Designing a minibinder against a YhcH/YjgK/YiaL family protein

The binder covers a patch of strands and loops where aromatic and aliphatic side chains mingle with acidic and other polar ones. The patch belongs to a YhcH/YjgK/YiaL family protein from Prolixibacteraceae, and the binder is a helical miniprotein of 66 residues. Every structure and outcome here is a computed prediction, untested at the bench.

Target sequence: MITDQLKTLYRYKALFPELYNYLLQNDINSLGFGKHEISDTLFVLVNEYETNTNDIDILENHLKYIDFQIILAGSEKVALADSYISMHKQYDNEADYELVKAYPFFLNFTKNSFMVFYPNEYHHPGIIANKPEKVKKIVFKIKI

Starting binder: SEAEKIIKKAKEVERRYKTGMLSPLMAYQQLRALQKRAKKIKDPKERKRAAKELLKRFGAIGMNAD

The predicted pose of the binder on its target:
């Protein structure tokens, strides 16, 4: 799992070359909501949701794609774990997710930063940081 | 009716998930919240109708409701 400031993103260009080039060439603030295909190995989801405190011990995982997440508006907490107590929903191969029950720790996630989740890095974003608020987020999905 | 409101919201959750506006976890959470709300419906026929539709929405996002 990686968390860093957007202003230091240049440090990661060798790790995520296609994503980095896309960010140099495109204004991510101008993307419409929903899914945008970039290449055979990269797509983007533009999400919007209200933060809440529901089911904070239920975390998600993805096996086919790396999540590279950037908050465009709002702020949240993210629950994180590197192991789990039990499988809550079995892996769905078509939708590329599973849900687990875990004992999480928490990090703040705000605009001006990014987070990267690799396979088996369990996460639950969208938790209230200070007050319920709307979050606009871009999620780059990088094929493994 | 309360059942109609729940069903409308559940269909919107599915639409937002399938268009990439919600993650699987967010869609799951929102459907679970609607499921809890549906269990409070006093009319058994309306409660069953809402529950049946919620099962369809869980299935549509790749999850079976418990």
């Amino acid at each position: 799992m990686i968390t860093d400031q957007l202003k230091t993103l240049y440090r990661y260009k060798a790790l995520f070359p296609e994503l980095y080039n896309y960010l140099l060439q495109n204004d991510i603030n101008s993307l419409g909501f929903g899914k945008h295909e970039i290449s055979d190995t990269l797509f983007v989801l533009v999400n919007e949701y209200e933060t809440n405190t529901n089911d904070i011990d239920i975390l998600e995982n993805h096996l086919k794609y790396i999540d590279f997440q950037i908050i465009l508006a709002g702020s949240e907490k993210v629950a994180l774990a590197d192991s789990y107590i039990s499988m809550h929903k079995q892996y769905d191969n078509e939708a590329d997710y599973e849900l687990v029950k875990a004992y999480p720790f928490f990090l703040n996630f705000t605009k001006n930063s990014f987070m990267v989740f690799y396979p088996n890095e369990y996460h639950h974003p969208g938790i209230i940081a200070n007050k319920p608020e709307k979050v606009k987020k871009i999620v780059f999905k990088i094929k493994i | 009716s309360e059942a109609e409101k729940i069903i409308k919201k559940a269909k919107e959750v599915e639409r937002r998930y399938k268009t990439g506006m919600l993650s699987p976890l967010m869609a799951y959470q929102q459907l679970r919240a609607l499921q809890k709300r549906a269990k409070k419906i006093k009319d058994p026929k309306e409660r069953k109708r809402a529950a049946k539709e919620l099962l369809k929405r869980f299935g549509a996002i790749g999850m079976n409701a418990d």

Each variant is built from the incumbent, the best design so far, and compared with it. Swaps always refer to binder residues.

What happens with P24→A and M26→E, both in the binder's second helix? The proline rests against target Y97, and the methionine against target Y49 and P125.

Result: The variant ranks lower, and the model cannot place it with confidence. A charged glutamate may suit those two rings poorly, though the loss of proline could also matter.

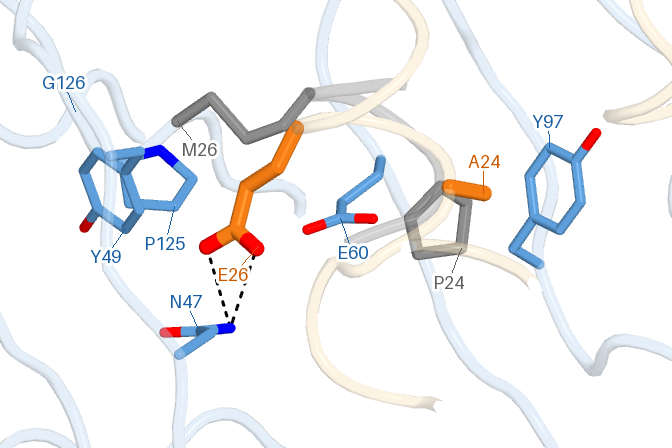
P24→A and M26→E near target Y49, Y97 and P125, with old side chains in gray, new ones in orange and target residues in blue. Throughout, dashed lines are the polar contacts of just the one model drawn; some don't hold up in repeat predictions, and the text doesn't count them.

How does G20→M fare together with R32→A? The loop glycine makes a backbone hydrogen bond to target N47, while the arginine, in the second helix, forms a salt bridge with target D55.

Result: Predicted binding is weaker, with no reliable placement. Alanine cannot form a salt bridge, which is a plausible cost, but the two swaps cannot be judged separately.

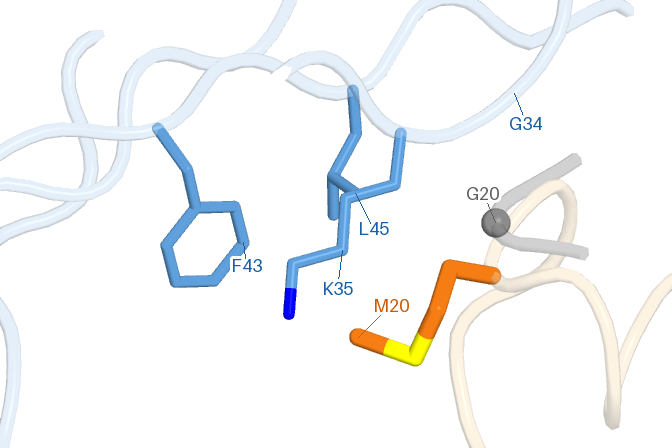
G20→M beside target G34, K35, F43 and L45.

What does G62→R do on its own? This glycine sits in a loop near the binder's end and only grazes target Y97.

Result: The ranking is essentially unchanged, and the incumbent stays. The arginine forms salt bridges with target D92 and E94, and backbone hydrogen bonds reach target K89 and Y97. Exposed charges are already well served by water, which may be why pairing them adds so little.

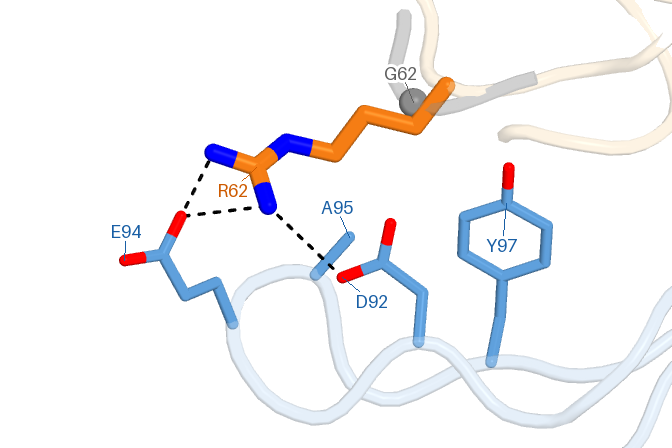
G62→R beside target D92, E94, A95 and Y97.

What about L25→E with R32→W? The leucine, in the second helix, lies against target E60, L99 and H124 and hydrogen-bonds to E60 through its backbone. The arginine pairs with target D55.

Result: This is a large predicted loss, and the binding position becomes uncertain. One swap puts an acid beside target E60 and the other removes the partner of target D55, so either could be responsible.

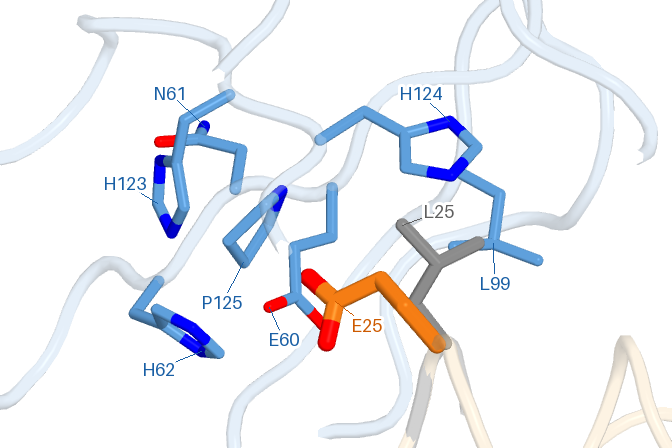
L25→E, laid onto the incumbent's pose, near target E60, L99 and H124.

Where do P24→H and Y28→F lead? The proline touches target Y97. The tyrosine, a helical turn later, hydrogen-bonds to target H88 and leans on target L99.

Result: The variant comes out far ahead in the prediction and becomes the incumbent. Binder H24 both touches and hydrogen-bonds to target Y97, and binder F28 lies against target D55. Elsewhere, binder R16 and S23 gain hydrogen bonds to target N47 and E60 respectively, and binder L25 reaches target I58, while binder M21 leaves target F33 and binder M63 leaves Y97. Such scattered changes suggest that the whole binder settles a little differently.

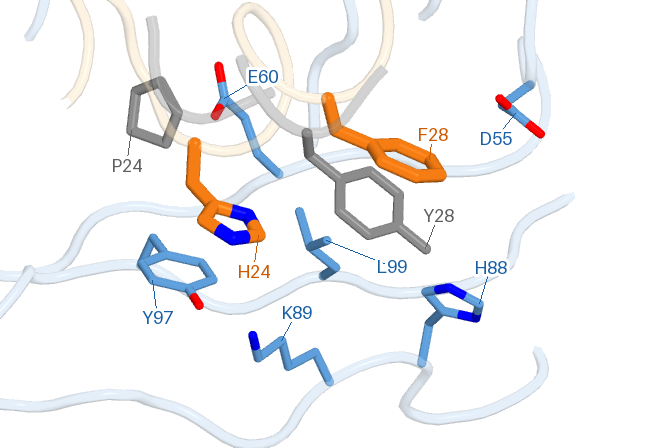
P24→H and Y28→F among target D55, E60, H88, Y97 and L99.

How does the new incumbent respond to R16→P and K36→R? The arginine, in the first helix, hydrogen-bonds to target N47 and the backbone of target E48. The lysine, in the second, touches and hydrogen-bonds to target N54.

Result: It is predicted to bind much more weakly, and no dependable complex emerges. Proline lacks arginine's hydrogen-bonding groups and tends to break helices, although the swap at 36 may contribute too.

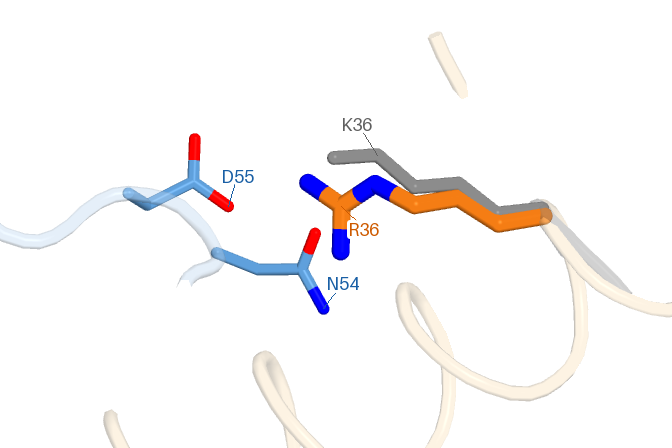
K36→R, laid onto the incumbent's pose, beside target N54 and D55.

What comes of Q29→Y with G62→W? The glutamine, in the second helix, hydrogen-bonds to target N52 and H124, and the glycine's backbone now bonds to target K89.

Result: The pair ranks far lower and leaves the model unsure where the binder sits. A rigid tyrosine probably cannot reproduce the bonds of the glutamine's amide, and tryptophan may also crowd the loop.

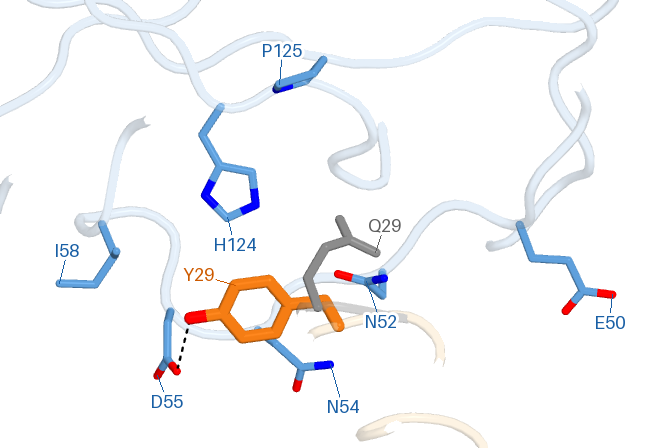
Q29→Y near target N52, N54, D55 and H124.

What if G20→Q is combined with L25→F? In the incumbent, the glycine just brushes target L45, and the leucine nestles among target I58, L59, E60, L99 and H124.

Result: Predicted binding is much weaker. Binder Q20 touches target K35, and binder F25 reaches target P125 but gives up I58 and L59. Binder M21 regains target F33, yet its backbone bond to target N47 disappears, as do the bonds from binder R16 to target N47 and E48. The larger ring may be nudging the binder out of position, though the glutamine could share the blame.

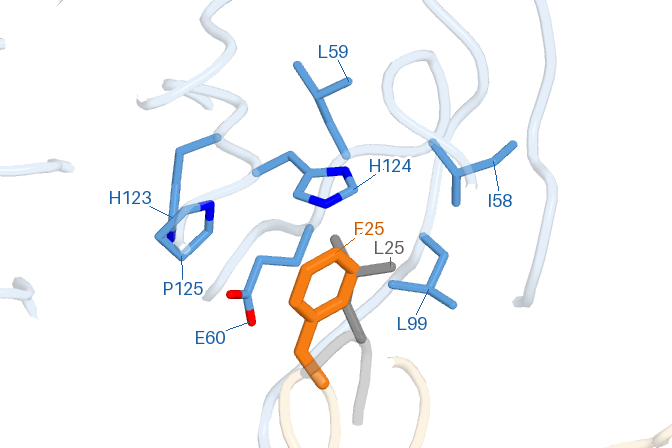
L25→F among target I58, L59, E60, L99, H124 and P125.

How does L25→K do alone? It puts a positive charge where leucine contacts target I58, L59, L99 and H124, along with the acidic E60.

Result: The variant falls far behind in the prediction, without a trustworthy pose. Despite the nearby acid, this site seems to want a nonpolar side chain, perhaps because lysine would have to shed water to enter it.

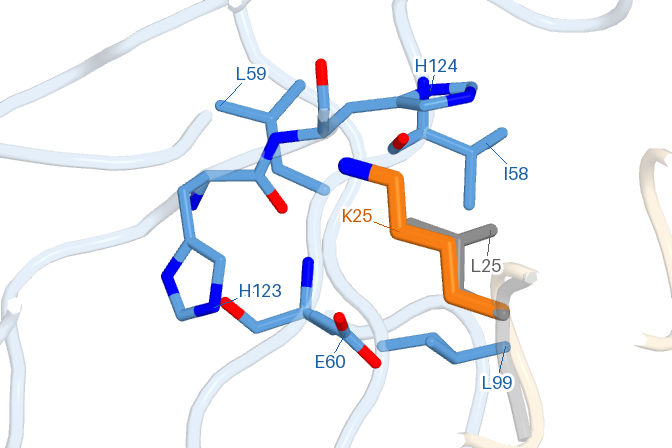
L25→K, laid onto the incumbent's pose, among target I58, E60, L99 and H124.

What of G20→Q paired with M26→K? The glycine has only its faint contact with target L45, while the methionine lies against target Y49 and P125.

Result: The predicted loss is large, and the binder finds no convincing position. Both an acid and a base at 26 have now appeared in lower-ranking variants, which hints at a nonpolar preference, but neither was tried alone.

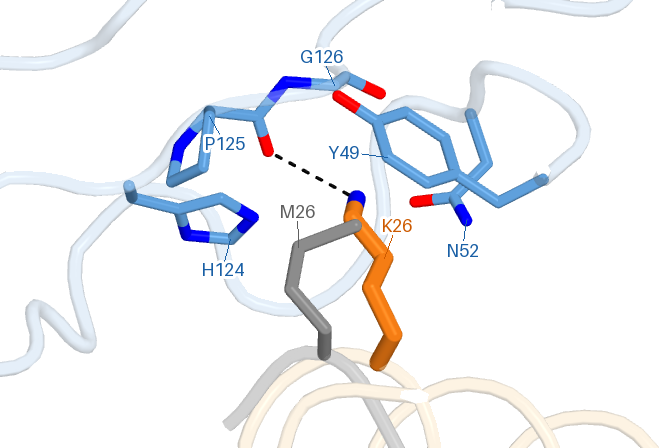
M26→K near target Y49, H124, P125 and G126.

What does F28→Y reveal? It restores the starting tyrosine, adding a hydroxyl to the ring that rests on target D55, while binder H24 stays.

Result: The variant ranks lower, so phenylalanine is favored here in its own right. The tyrosine still rests on D55 without recovering its bond to target H88, and binder M21 again touches target F33. The hydroxyl may lack a good partner, but the contacts offer no clear explanation.

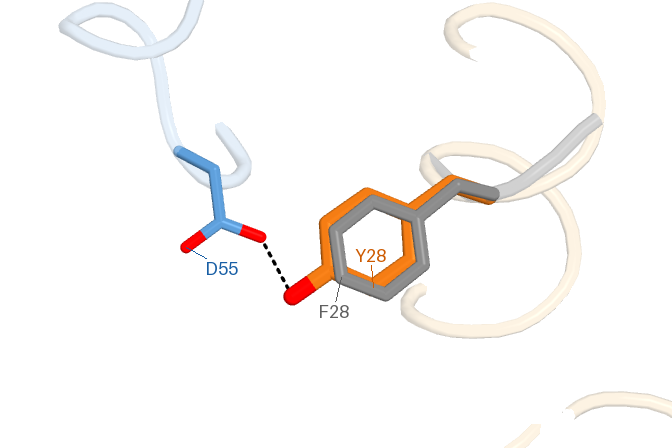
F28→Y beside target D55.

How do L25→Y and R32→K work together? The leucine occupies the site around target I58, L99 and H124, and the arginine touches target N54 while pairing with D55.

Result: This variant is predicted to bind far more weakly and cannot be placed reliably. As with phenylalanine, an aromatic ring at 25 may be too bulky. Lysine keeps the charge at 32 but has less reach, which might add to the cost.

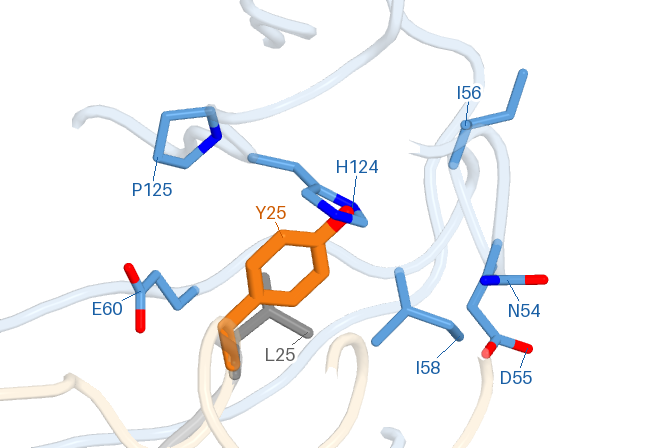
L25→Y, laid onto the incumbent's pose, near target I58, E60, H124 and P125.

What follows from Q29→R alone? The glutamine hydrogen-bonds to target N52 and H124, and its backbone also bonds to N52.

Result: The swap brings a large predicted loss and an uncertain pose. Glutamine can both donate and accept hydrogen bonds, whereas arginine's longer side chain only donates. Like tyrosine, it may simply be too big for this polar spot.

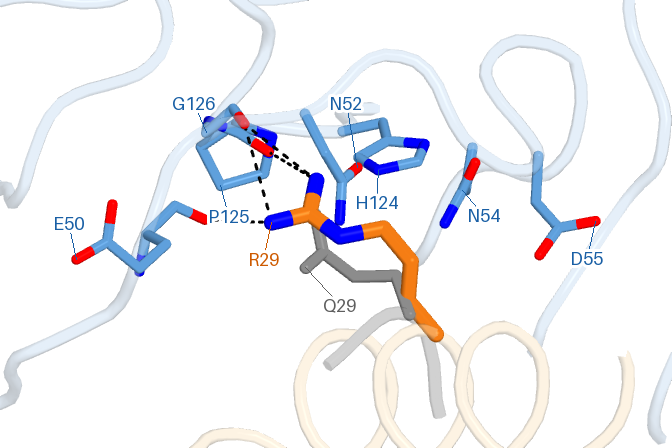
Q29→R near target N52, N54, H124 and P125.

How do two conservative swaps, K36→R and I61→V, turn out? The lysine bonds to target N54, and the isoleucine, in the third helix, scarcely meets target K89.

Result: The variant ranks far lower, with no settled binding position. Arginine at 36 has now featured in two large predicted losses, though never alone, and trimming the isoleucine could disturb the binder's own packing. The contacts do not account for so large a drop.

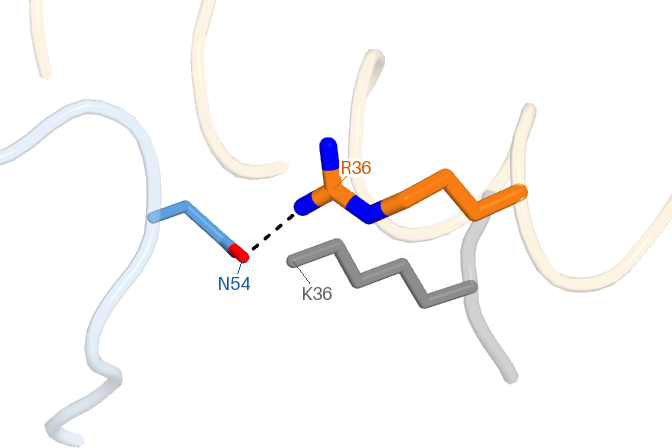
K36→R beside target N54.

What happens with M21→H and L25→Q? The loop methionine touches target G34 and N47 and bonds to N47 through its backbone. The leucine fills its site between target I58, L99 and H124.

Result: Predicted binding is far weaker, and the model offers no firm pose. A polar amide at 25 may pay a price like that of lysine, though the histidine's share is unknown.

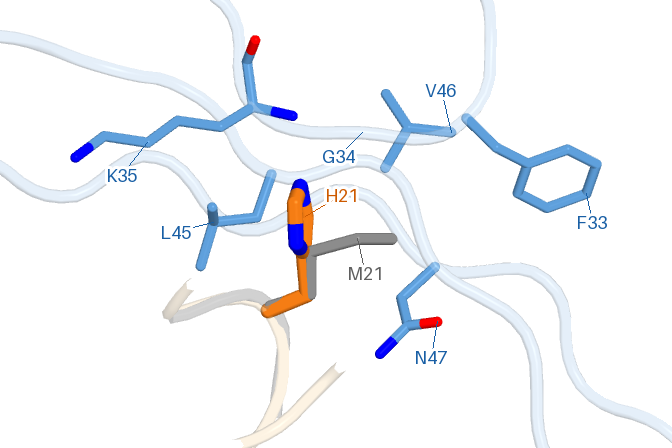
M21→H, laid onto the incumbent's pose, near target F33, G34, K35 and N47.

And L25→V by itself? It shortens by one carbon the side chain that meets target I58, L59, E60, L99 and H124.

Result: Valine comes out ahead in the prediction, and this variant becomes the incumbent. It keeps E60, L99 and H124 while letting go of I58 and L59, and the backbones of binder H24 and V25 both bond to target E60. Binder M21 gains target K35 and binder M26 gains target G126, while binder M63 leaves target K89. A smaller nonpolar side chain probably lets the helix sit closer.

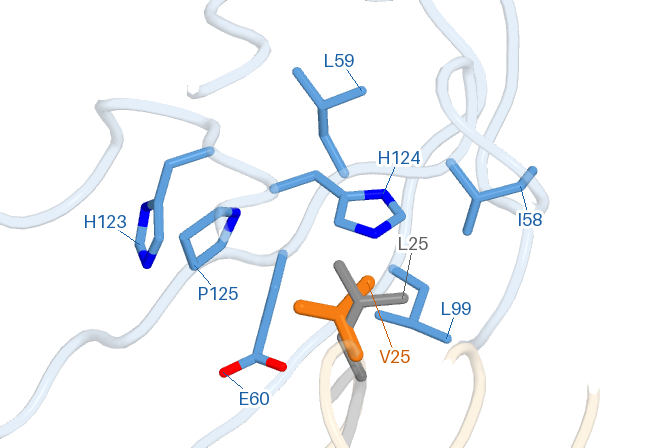
L25→V among target I58, E60, L99 and H124.

What do the neighboring swaps G20→Y and M21→Q bring? The glycine hardly reaches target L45. The methionine touches target G34, K35 and N47, with a backbone bond to N47.

Result: The variant is predicted to bind more tightly and takes over as incumbent. Binder Y20 lies across target G34, K35 and L45, and its backbone bonds to N47. Binder Q21 touches target F33 and bonds backbone to backbone with target E48. Binder L22, H24 and V25 pick up packing against target Y49, E60 and I58 respectively, while H24 loses its hydrogen bond to target Y97 and binder Q29 loses backbone-mediated bonds to target N52 and P125. The loop seems to fit the target's strands better, though neither swap can be credited alone.

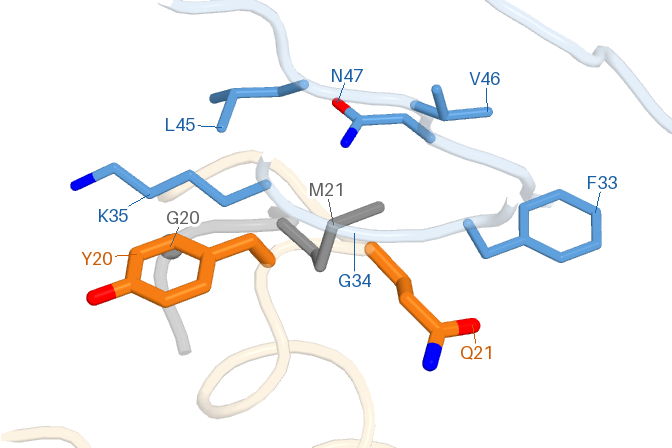
G20→Y and M21→Q against target F33, G34, K35, L45 and N47.

How does Y20→D fare with N64→H? The tyrosine covers target G34, K35 and L45 and bonds to N47 through its backbone. The asparagine, in the binder's tail, hydrogen-bonds to the backbone of target H88.

Result: The variant comes out far behind in the prediction. Aspartate keeps the same partners as tyrosine, while the histidine only skims target H88. The lost bond may matter, as may a small charged group replacing a broad ring beside target L45.

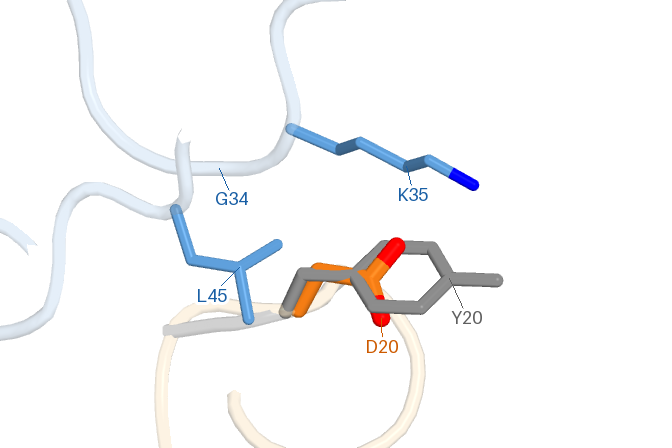
Y20→D beside target G34, K35 and L45.

The best design overall carries G20→Y, M21→Q, P24→H, L25→V and Y28→F. It ranks far higher than the start, and its interface is predicted with confidence.

Final binder: SEAEKIIKKAKEVERRYKTYQLSHVMAFQQLRALQKRAKKIKDPKERKRAAKELLKRFGAIGMNAD

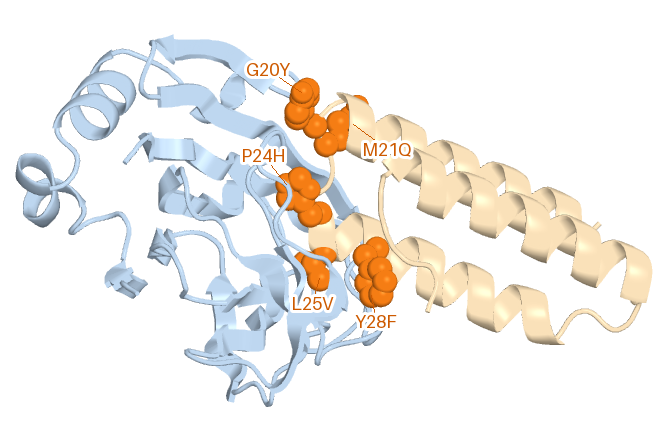
The final complex, with the target in pale blue, the binder in pale orange and the side chains that differ from the start as orange spheres.

What, then, does this target want? The predictions favor an interface carried by the binder's second helix and the loop before it. The clearest preferences, from single swaps, are small, nonpolar valine at 25 against target I58, E60, L99 and H124; phenylalanine over tyrosine at 28, by target D55, I58, H88 and L99; and glutamine over arginine at 29, bonding to target N52 and H124.

Paired swaps give softer support for tyrosine at 20 and glutamine at 21, with their backbone bonds to target N47 and E48, and for histidine at 24 against target Y97. They also favor keeping methionine at 26 on target Y49 and P125, arginine at 32 and lysine at 36 facing target D55, and binder R16 and N64 bonded to the target's backbone.

The predictions argue against charged, polar or aromatic side chains at 25, larger ones at 29 and, more tentatively, a charge at 26 or proline in the first helix. Extra salt bridges from position 62 bring no predicted gain.